The target is a CPBP family intramembrane metalloprotease from an Eisenbacteria bacterium, and the binder is a small designed protein of 64 residues.

Target sequence: MLGKDSAKDISSLLPRDPLEIAVWVALSLTAGFCEEAVFRGYLQKQIQALTGNTLVAVLAQAVIFGVSHGYQGLRNVIAITAFGALFGALAIWRRSLKPGMILHAWTDVFSGIFARRGA
Starting binder sequence: NLLRMAINLAKAFENLMKALKLEDEIDYLEAKSPHDDEGYEEIRKLRIEMHYYYFMAMIYLIAQ

Predicted structure:
């Protein structure tokens, strides 16, 4: 019974699933890289080439990106579309996919970690 | 589930790497051979294959 309440709360939470956390981080990094490369590096670039309009390209790929996550519900589709537009604009502004890849990967990592802790 | 997500992501990554390799090869050929008709046809075939791999990568990402 022995201070279990205090030590358990701290110790049990922090090192609970190290392998599962490592796997989630690896998946999040890979997904962030792949999704940015495909949606911003390829799809946005192709739409810009076809339409000649950067704004259309950014918005179109963002909508496709958000709708592809439709299983998460309408609120999340809207949020993901907004992130897709942000990442697309960032790619144009910085002329690089790296800032968007970093931001996307961190967003996925934090979302997964905090959701698991909140559960 | 997590296993299915990992499998689909691995397949997306594999197709993306193939697409990126082809894109690099196309960039090299375009810089090297600006007016060769045979070079243009080779680049066109590689570009079609590159689009296929990018499309497959996208499909696997969406299949999450």
């Amino acid at each position: 019974m022995l201070g279990k309440d205090s030590a358990k709360d701290i110790s049990s939470l922090l090192p609970r699933d190290p392998l599962e956390i490592a796997v989630w981080v690896a998946l999040s990094l890979t997904a962030g890289f792949c999704e940015e490369a495909v949606f911003r590096g390829y799809l946005q670039k192709q739409i810009q080439a076809l339409t000649g309009n950067t704004l259309v390209a950014v918005l179109a790929q963002a909508v496709i990106f958000g709708v592809s996550h439709g299983y998460q519900g309408l609120r999340n589709v809207i949020a993901i579309t907004a992130f897709g537009a942000l990442f697309g604009a960032l790619a144009i502004w910085r002329r690089s996919l790296k800032p968007g890849m970093i931001l996307h990967a961190w967003t996925d990592v934090f979302s997964g970690i905090f959701a698991r802790r909140g559960a | 589930n997590l296993l299915r997500m990992a499998i689909n992501l691995a397949k997306a990554f594999e197709n993306l790497m193939k697409a990126l390799k082809l894109e690099d090869e196309i960039d090299y050929l375009e810089a090297k051979s600006p007016h060769d008709d045979e070079g243009y046809e080779e680049i066109r075939k590689l570009r079609i294959e590159m689009h296929y791999y990018y499309f497959m990568a996208m499909i696997y990402l969406i299949a999450q």

The structures and the effects on binding described here are all computed, the latter judged from how a structure prediction model rates the interface; nothing has been measured, and whether any of these designs really binds is unknown.

Let us begin in the binder's first helix, at L9. Is the L9H variant expected to keep, gain or lose binding to the target? It is likely to lose binding. In the parent sequence, the L9 side chain rests against L27, T30 and A31 of the target. The histidine still reaches T30 and A31 but no longer L27. A plausible reason is that histidine is more polar than leucine, and so a poorer partner for a greasy neighbor like L27. The parent sequence stays as it was.

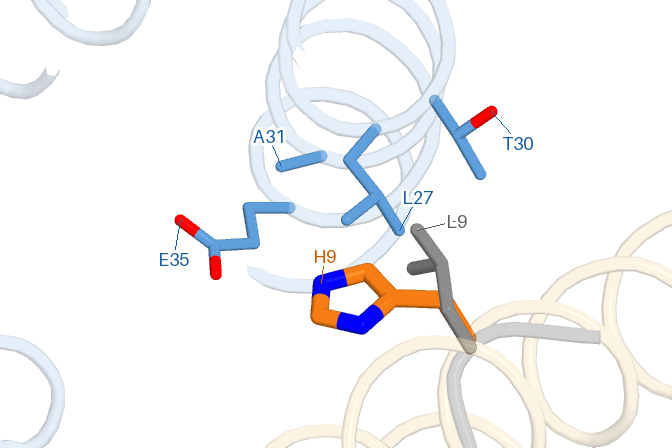
Close-up of L9H, with the old side chain in gray, the new one in orange and target residues L27, T30, A31 and E35 in blue. These views use one predicted model apiece and draw its polar contacts as dashes; the text counts only contacts that most of the models share.

Now take three mutations at once: L9A again in the first helix, with L61R and I62S near the end of the second. If they were adopted together, would they be worth keeping for binding? No, binding is predicted to decline badly. Before the change, L61 nestles against the target's C34, E35 and V38, and I62 against its S68. Afterward the model cannot place the binder with any confidence, so there are no new contacts to trust. Shrinking one leucine and putting a charge in place of another probably costs hydrophobic contact, but the trio cannot tell us which mutation matters most. The parent sequence is kept.

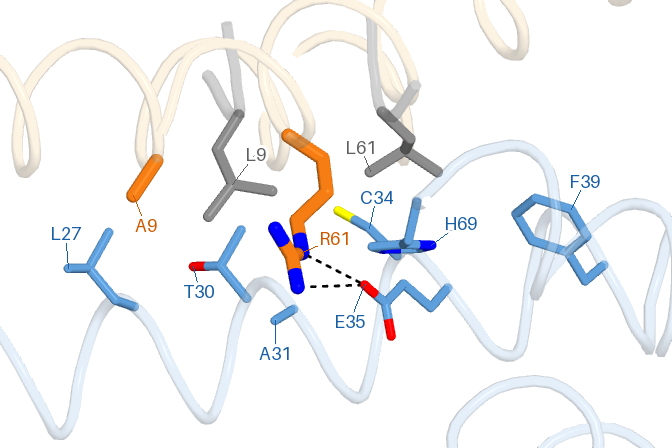
Close-up of L61R and L9A, with target residues L27, T30, A31, C34, E35, F39 and H69.

What about a much gentler swap, L20I, further along the first helix? Does it tend to improve or spoil binding to the target? It seems to do neither, by the model's reckoning. L20 only grazes F33 of the target to begin with, and the isoleucine makes no lasting contact at all. Exchanging one hydrophobic side chain for another of the same size, at a spot that contributes so little, would be expected to change little. The mutation is not carried forward.

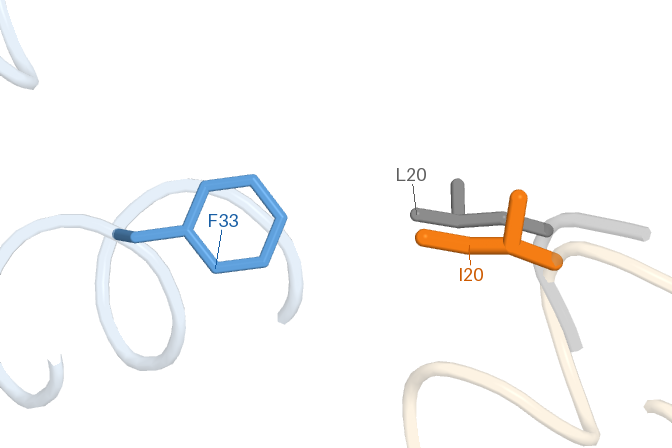
Close-up of L20I, with target residue F33.

F13 sits in the middle of the first helix, against T30, F33 and C34 of the target. If we make F13L, do we lose affinity? No, predicted affinity is about the same. The leucine keeps F33 and C34 but gives up T30. Elsewhere, the binder's L2 picks up W24 while its M17 lets go of F33. Leucine is smaller than phenylalanine and not aromatic, yet still hydrophobic, which may be enough here. The parent sequence keeps its phenylalanine.

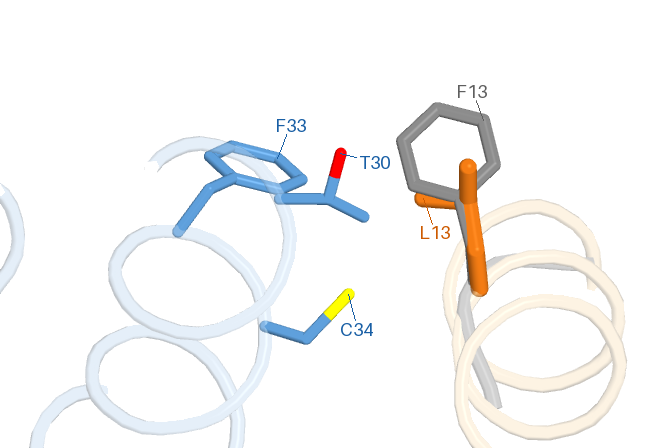
Close-up of F13L, with target residues T30, F33 and C34.

We met I62S earlier in company; what does it do to binding alone? Nothing notable: binding is predicted to hold steady. I62, near the end of the second helix, lies against the target's S68. The serine makes only slight contact with S68 and Y71. Because the original contact is with a single small polar residue, there may be little hydrophobic contact to lose. So I62S by itself does not explain the steep decline of that earlier trio. The parent sequence is unchanged.

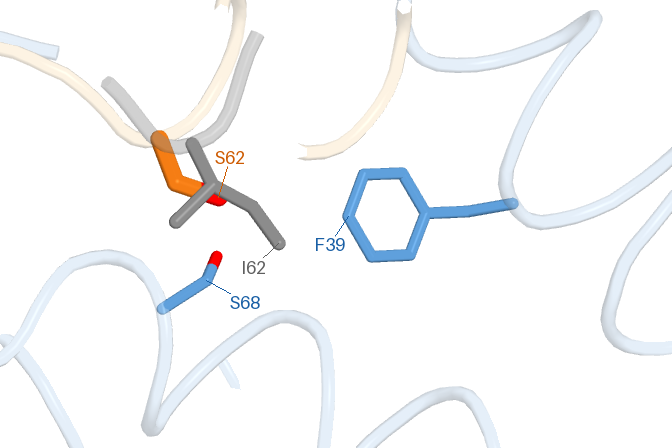
Close-up of I62S, with target residues F39 and S68.

One position back is L61, which touches the target's C34, E35 and V38. Should we expect the L61T variant to keep, gain or lose binding? It is likely to lose it. The threonine holds on to E35 only. There is some compensation nearby, since the binder's I62 now meets F39 and its Q64 forms a hydrogen bond to E35, but in the prediction that does not make up the difference. The smaller, more polar threonine presumably offers less to C34 and V38. The leucine stays.

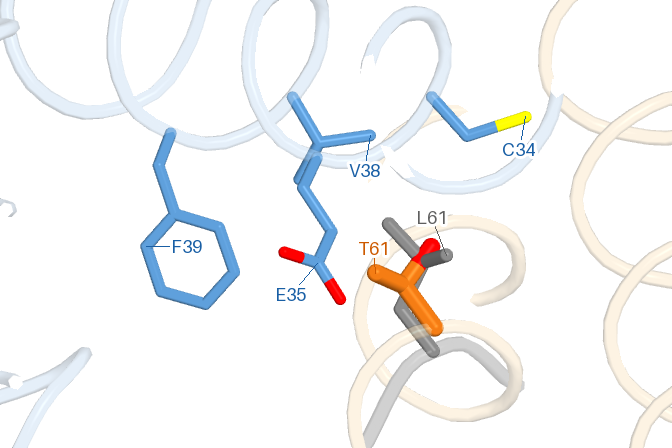
Close-up of L61T, with target residues C34, E35, V38 and F39.

At the binder's very last residue, in the loop after the second helix, Q64 just brushes the target's Y71. If Q64M were adopted, would it be worth keeping? Yes, binding is predicted to improve with it. The methionine leaves Y71 and lies lightly near A31 and E35 instead. The contacts are slight both before and after, so they explain only part of the gain at best; a more hydrophobic side chain near A31 may help. This mutation is carried forward, and the parent sequence now ends in M64.

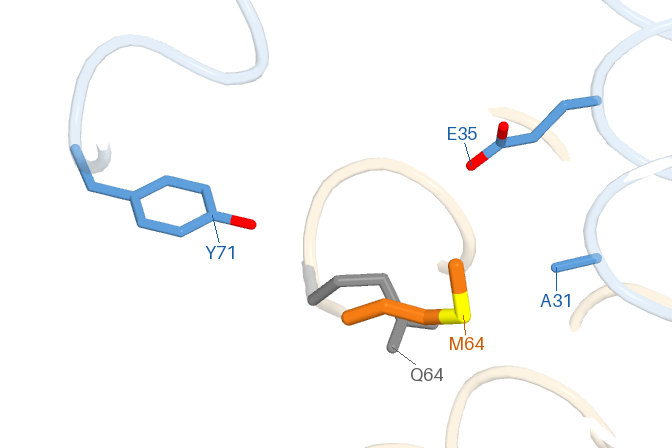
Close-up of Q64M, with target residues A31, E35 and Y71.

On this new parent, consider L2S and F13L in the first helix together with Y54M in the second. Do they tend to improve or spoil binding? They tend to spoil it, and by a wide margin in the prediction. S2 loses the contact that L2 had with the target's L27. L13 touches F33 and C34 as F13 did, and T30 as well, while M54 still rests on Y42, where the binder's M58 joins it. The lost contact at position 2 fits a small polar side chain replacing a hydrophobic one, but the three mutations came together and the blame cannot be divided. None is kept.

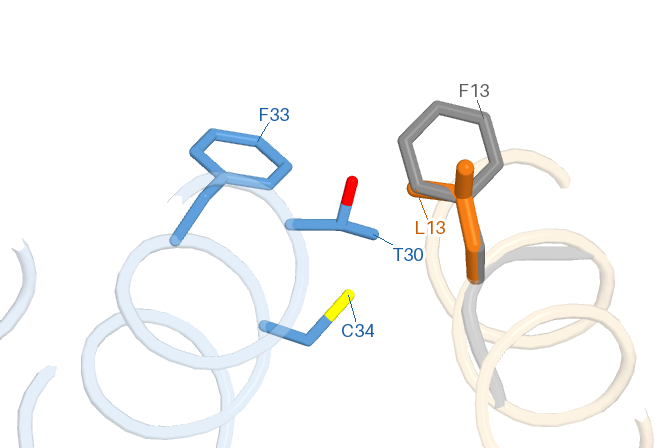
Close-up of F13L, with target residues T30, F33 and C34.

Next come L16E, L20Q and M64Q, the last of which undoes the mutation just adopted. If we make all three, do we lose affinity? Yes, predicted affinity falls sharply. L16 sits in the first helix against F33, C34 and A37 of the target, whereas L20 and M64 make only light contact. The variant has no reliably predicted pose, so its new contacts cannot be read. A negative charge among those mostly hydrophobic neighbors is a likely problem, though not one this combination isolates. The parent sequence stands.

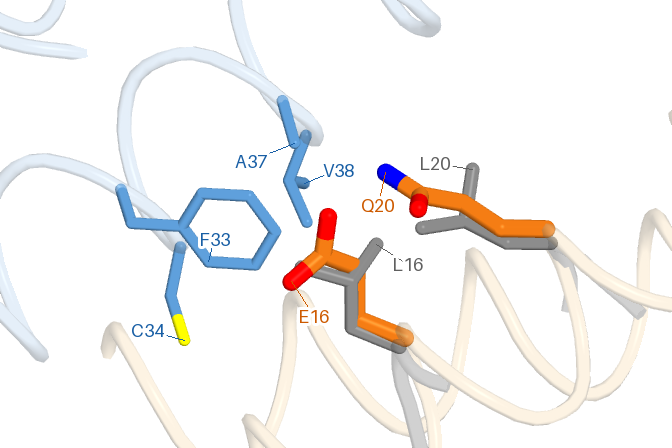
Close-up of L16E and L20Q, with target residues F33, C34, A37 and V38.

Back near the start of the first helix, what does L2M do to binding? Nothing notable; it is predicted to hold steady. L2 rests on the target's L27, and so does M2. Both side chains are hydrophobic and of similar bulk, so the exchange probably offers the target much the same surface. The leucine remains.

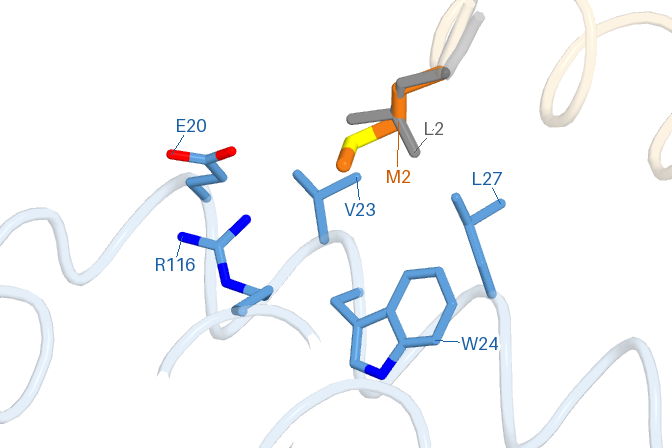
Close-up of L2M, with target residues E20, V23, W24, L27 and R116.

Suppose position 2 becomes isoleucine instead, as L2I, alongside F13L and, in the second helix, A57I. Is this variant likely to keep, gain or lose binding? It is likely to lose a great deal. I2 has only light contact with V23 and L27, while L13 keeps F33 and C34. I57 presses on V38, which A57 only grazed. Meanwhile the binder's L61 loses V38, and its M58 trades F39 for Y42. Perhaps the bulkier residue at 57 crowds its neighbors, but the mutations are not separated. The parent sequence is kept.

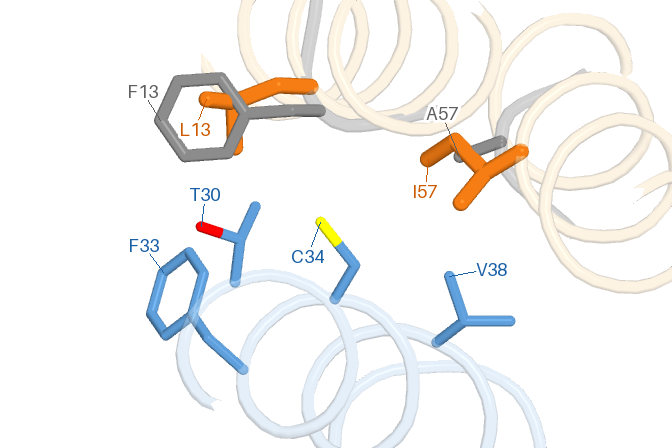
Close-up of F13L and A57I, with target residues T30, F33, C34 and V38.

Y54, in the second helix, lies against the target's Y42. Would Y54Q, made alone, be worth adopting for binding? No, binding is predicted to decline steeply. Q54 still touches Y42, but the surroundings shift: the binder's H51 loses its hydrogen bond to Y42, L2 loses L27, and L16 exchanges F33 for V38. Glutamine is polar and lacks the aromatic ring, so it is probably a weaker partner for a tyrosine. The parent sequence retains Y54.

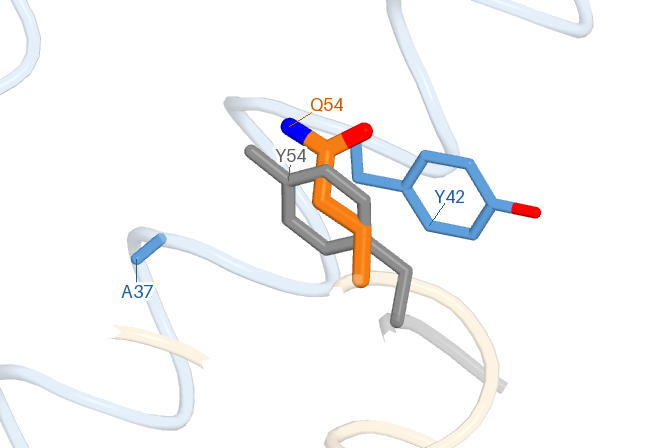
Close-up of Y54Q, with target residues A37 and Y42.

Return to L9, which in the current parent touches the target's L27, T30, A31 and C34. Does L9S tend to improve or spoil binding? It tends to spoil it, and the predicted loss is large. The serine only skims L27 and T30, and A31 and C34 are left without it. F13 of the binder gains T30, which does not rescue the variant. A short polar side chain likely cannot fill the space a leucine did. L9 stays.

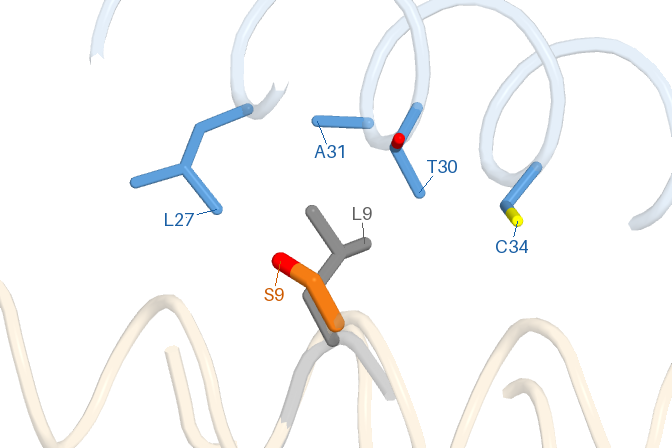
Close-up of L9S, with target residues L27, T30, A31 and C34.

Now combine L20G in the first helix with Y54H and A57E in the second. Do we lose affinity? Yes, a large loss is predicted. In the parent, L20 grazes F33, Y54 rests on Y42, and A57 lightly touches V38, all three partners being the target's. The variant yields no dependable pose, so we cannot say what the new side chains do. One reasonable suspicion is the charge of E57 beside hydrophobic V38, but glycine also tends to loosen a helix, and nothing here separates the two. The parent sequence does not change.

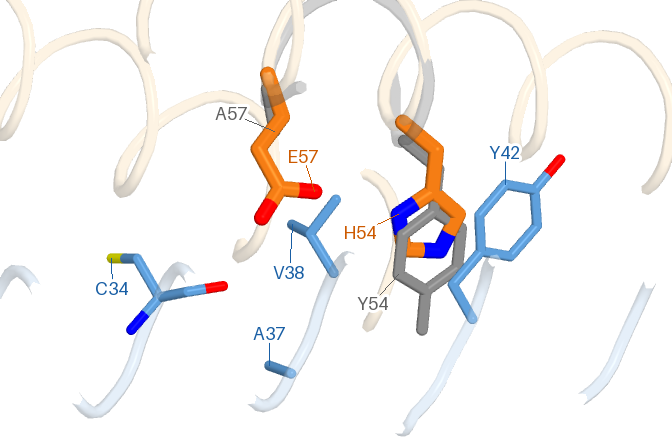
Close-up of Y54H and A57E, with the variant laid onto the earlier design's pose and target residues C34, A37, V38 and Y42.

What do F13I, A57Q and L61K do to binding when made together? They weaken it greatly, according to the prediction. F13 had been touching F33 and C34, A57 lightly V38, and L61 the trio of C34, E35 and V38. Once more the model settles on no trustworthy arrangement. Lysine could in principle be drawn to the target's E35, yet its charge suits C34 and V38 poorly, which may be the greater effect. The combination leaves that open, and the parent sequence carries on.

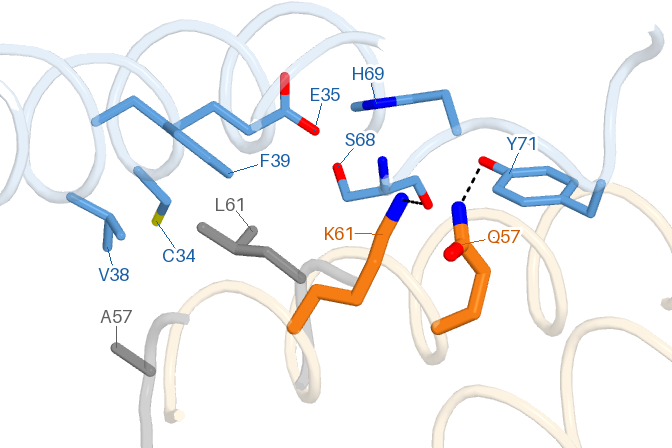
Close-up of L61K and A57Q, with target residues C34, E35, V38, F39, S68, H69 and Y71.

M58 is in the second helix, against V38, F39 and L43 of the target. Would we expect the M58Q variant to keep, gain or lose binding? It is likely to lose it, and heavily. Q58 retains V38 but not F39 or L43. Glutamine is about as long as methionine, so polarity rather than size is the likelier culprit in such hydrophobic company. M58 remains.

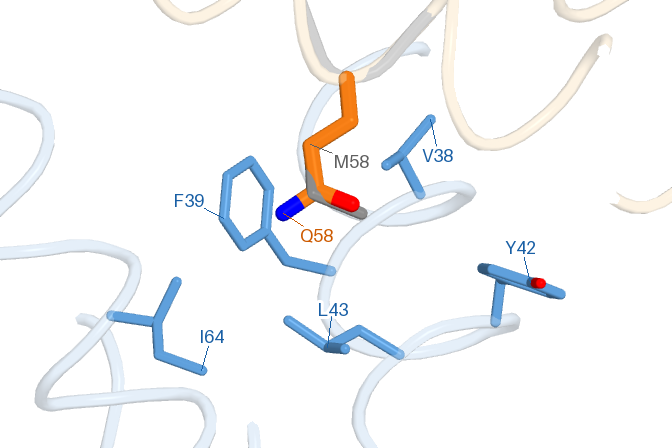
Close-up of M58Q, with target residues V38, F39, Y42, L43 and I64.

Consider N1S in the opening loop, F13H in the first helix and the binder's own K45R in the second. If adopted together, are they worth keeping? Yes, binding is predicted to improve with them. Yet H13 touches the same F33 and C34 that F13 did, and positions 1 and 45 have no steady contact with the target before or after. The contacts therefore don't account for the gain, and no one mutation can claim it. All three are carried forward into a new parent sequence.

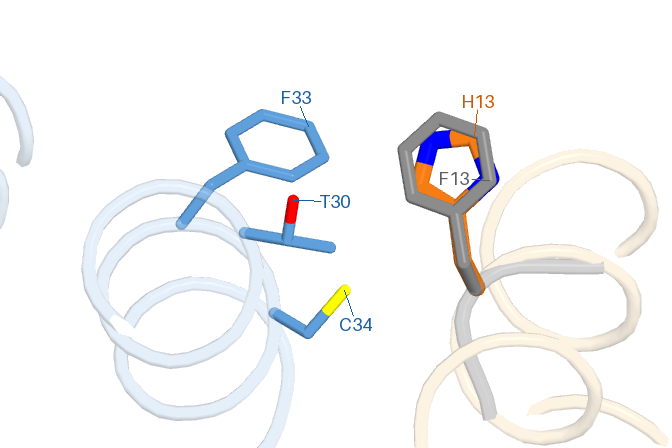
Close-up of F13H, with target residues T30, F33 and C34.

On that parent, try L2M with E14P, both in the first helix, and F55L in the second. Do these improve or spoil binding? They seem to do neither, as far as the model can tell. M2 adds E20 and V23 to the W24 and L27 that L2 already touched. P14, like E14, has no steady contact, and L55 just reaches Y42. The binder's A6 gains L27 and its M64 gains E35, while L9 loses C34. More contacts, evidently, need not mean a better prediction. None is kept.

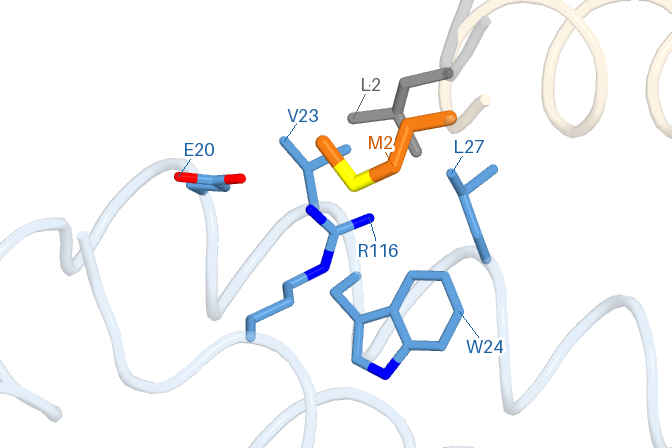
Close-up of L2M, with target residues E20, V23, W24, L27 and R116.

And L2M alone on this same parent: do we lose affinity? No, predicted affinity is kept. M2 holds L27 and exchanges W24 for V23, one hydrophobic neighbor for another, which may be why so little changes. The leucine stays in place.

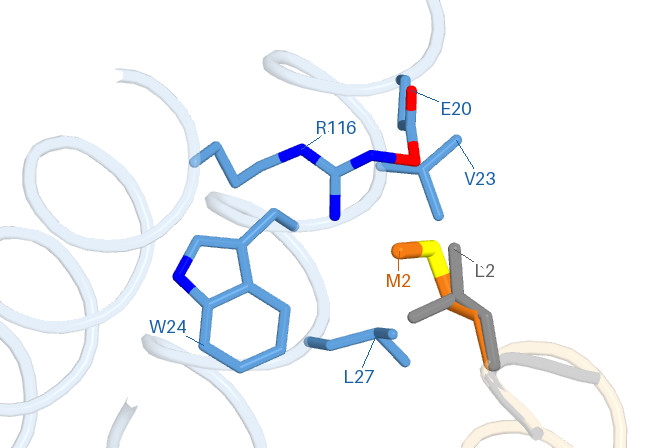
Close-up of L2M, with target residues V23, W24, L27, E20 and R116.

The best design overall is therefore the parent sequence carrying Q64M, N1S, F13H and K45R, and it is predicted to bind far better than the starting sequence.

Final binder sequence: SLLRMAINLAKAHENLMKALKLEDEIDYLEAKSPHDDEGYEEIRRLRIEMHYYYFMAMIYLIAM

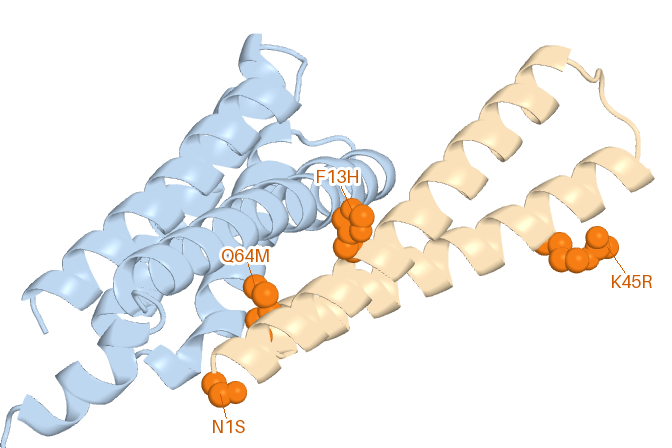
The whole final complex, with the target in pale blue, the binder in pale orange and the side chains that differ from the start as orange spheres.

So what does this target seem to want? The predictions favor two binder helices offering mostly hydrophobic side chains. In the first, L9 matters most clearly: histidine costs binding and serine costs more, so a full-sized hydrophobic residue is favored against L27, T30 and A31. Position 2 accepts leucine or methionine equally; serine and isoleucine appeared there only in losing combinations. Position 13 is tolerant, since leucine alone changes little and histidine came in with a winning group, though its own share is unknown. L16 is best left hydrophobic, with the caution that its glutamate was tested only in company.

In the second helix, the predictions favor keeping Y54 against the target's Y42, M58 against V38, F39 and L43, and L61 against C34, E35 and V38. Polar replacements made alone at each of these three lowered predicted binding, and charges at 61 appeared only in variants that fared far worse. I62 is more forgiving, as serine alone is tolerated. At the tail, methionine at 64 is favored over glutamine. What to avoid, then, is polarity or charge where the binder meets the target's hydrophobic side chains, and, more tentatively, added bulk at A57, which was only ever changed alongside other residues.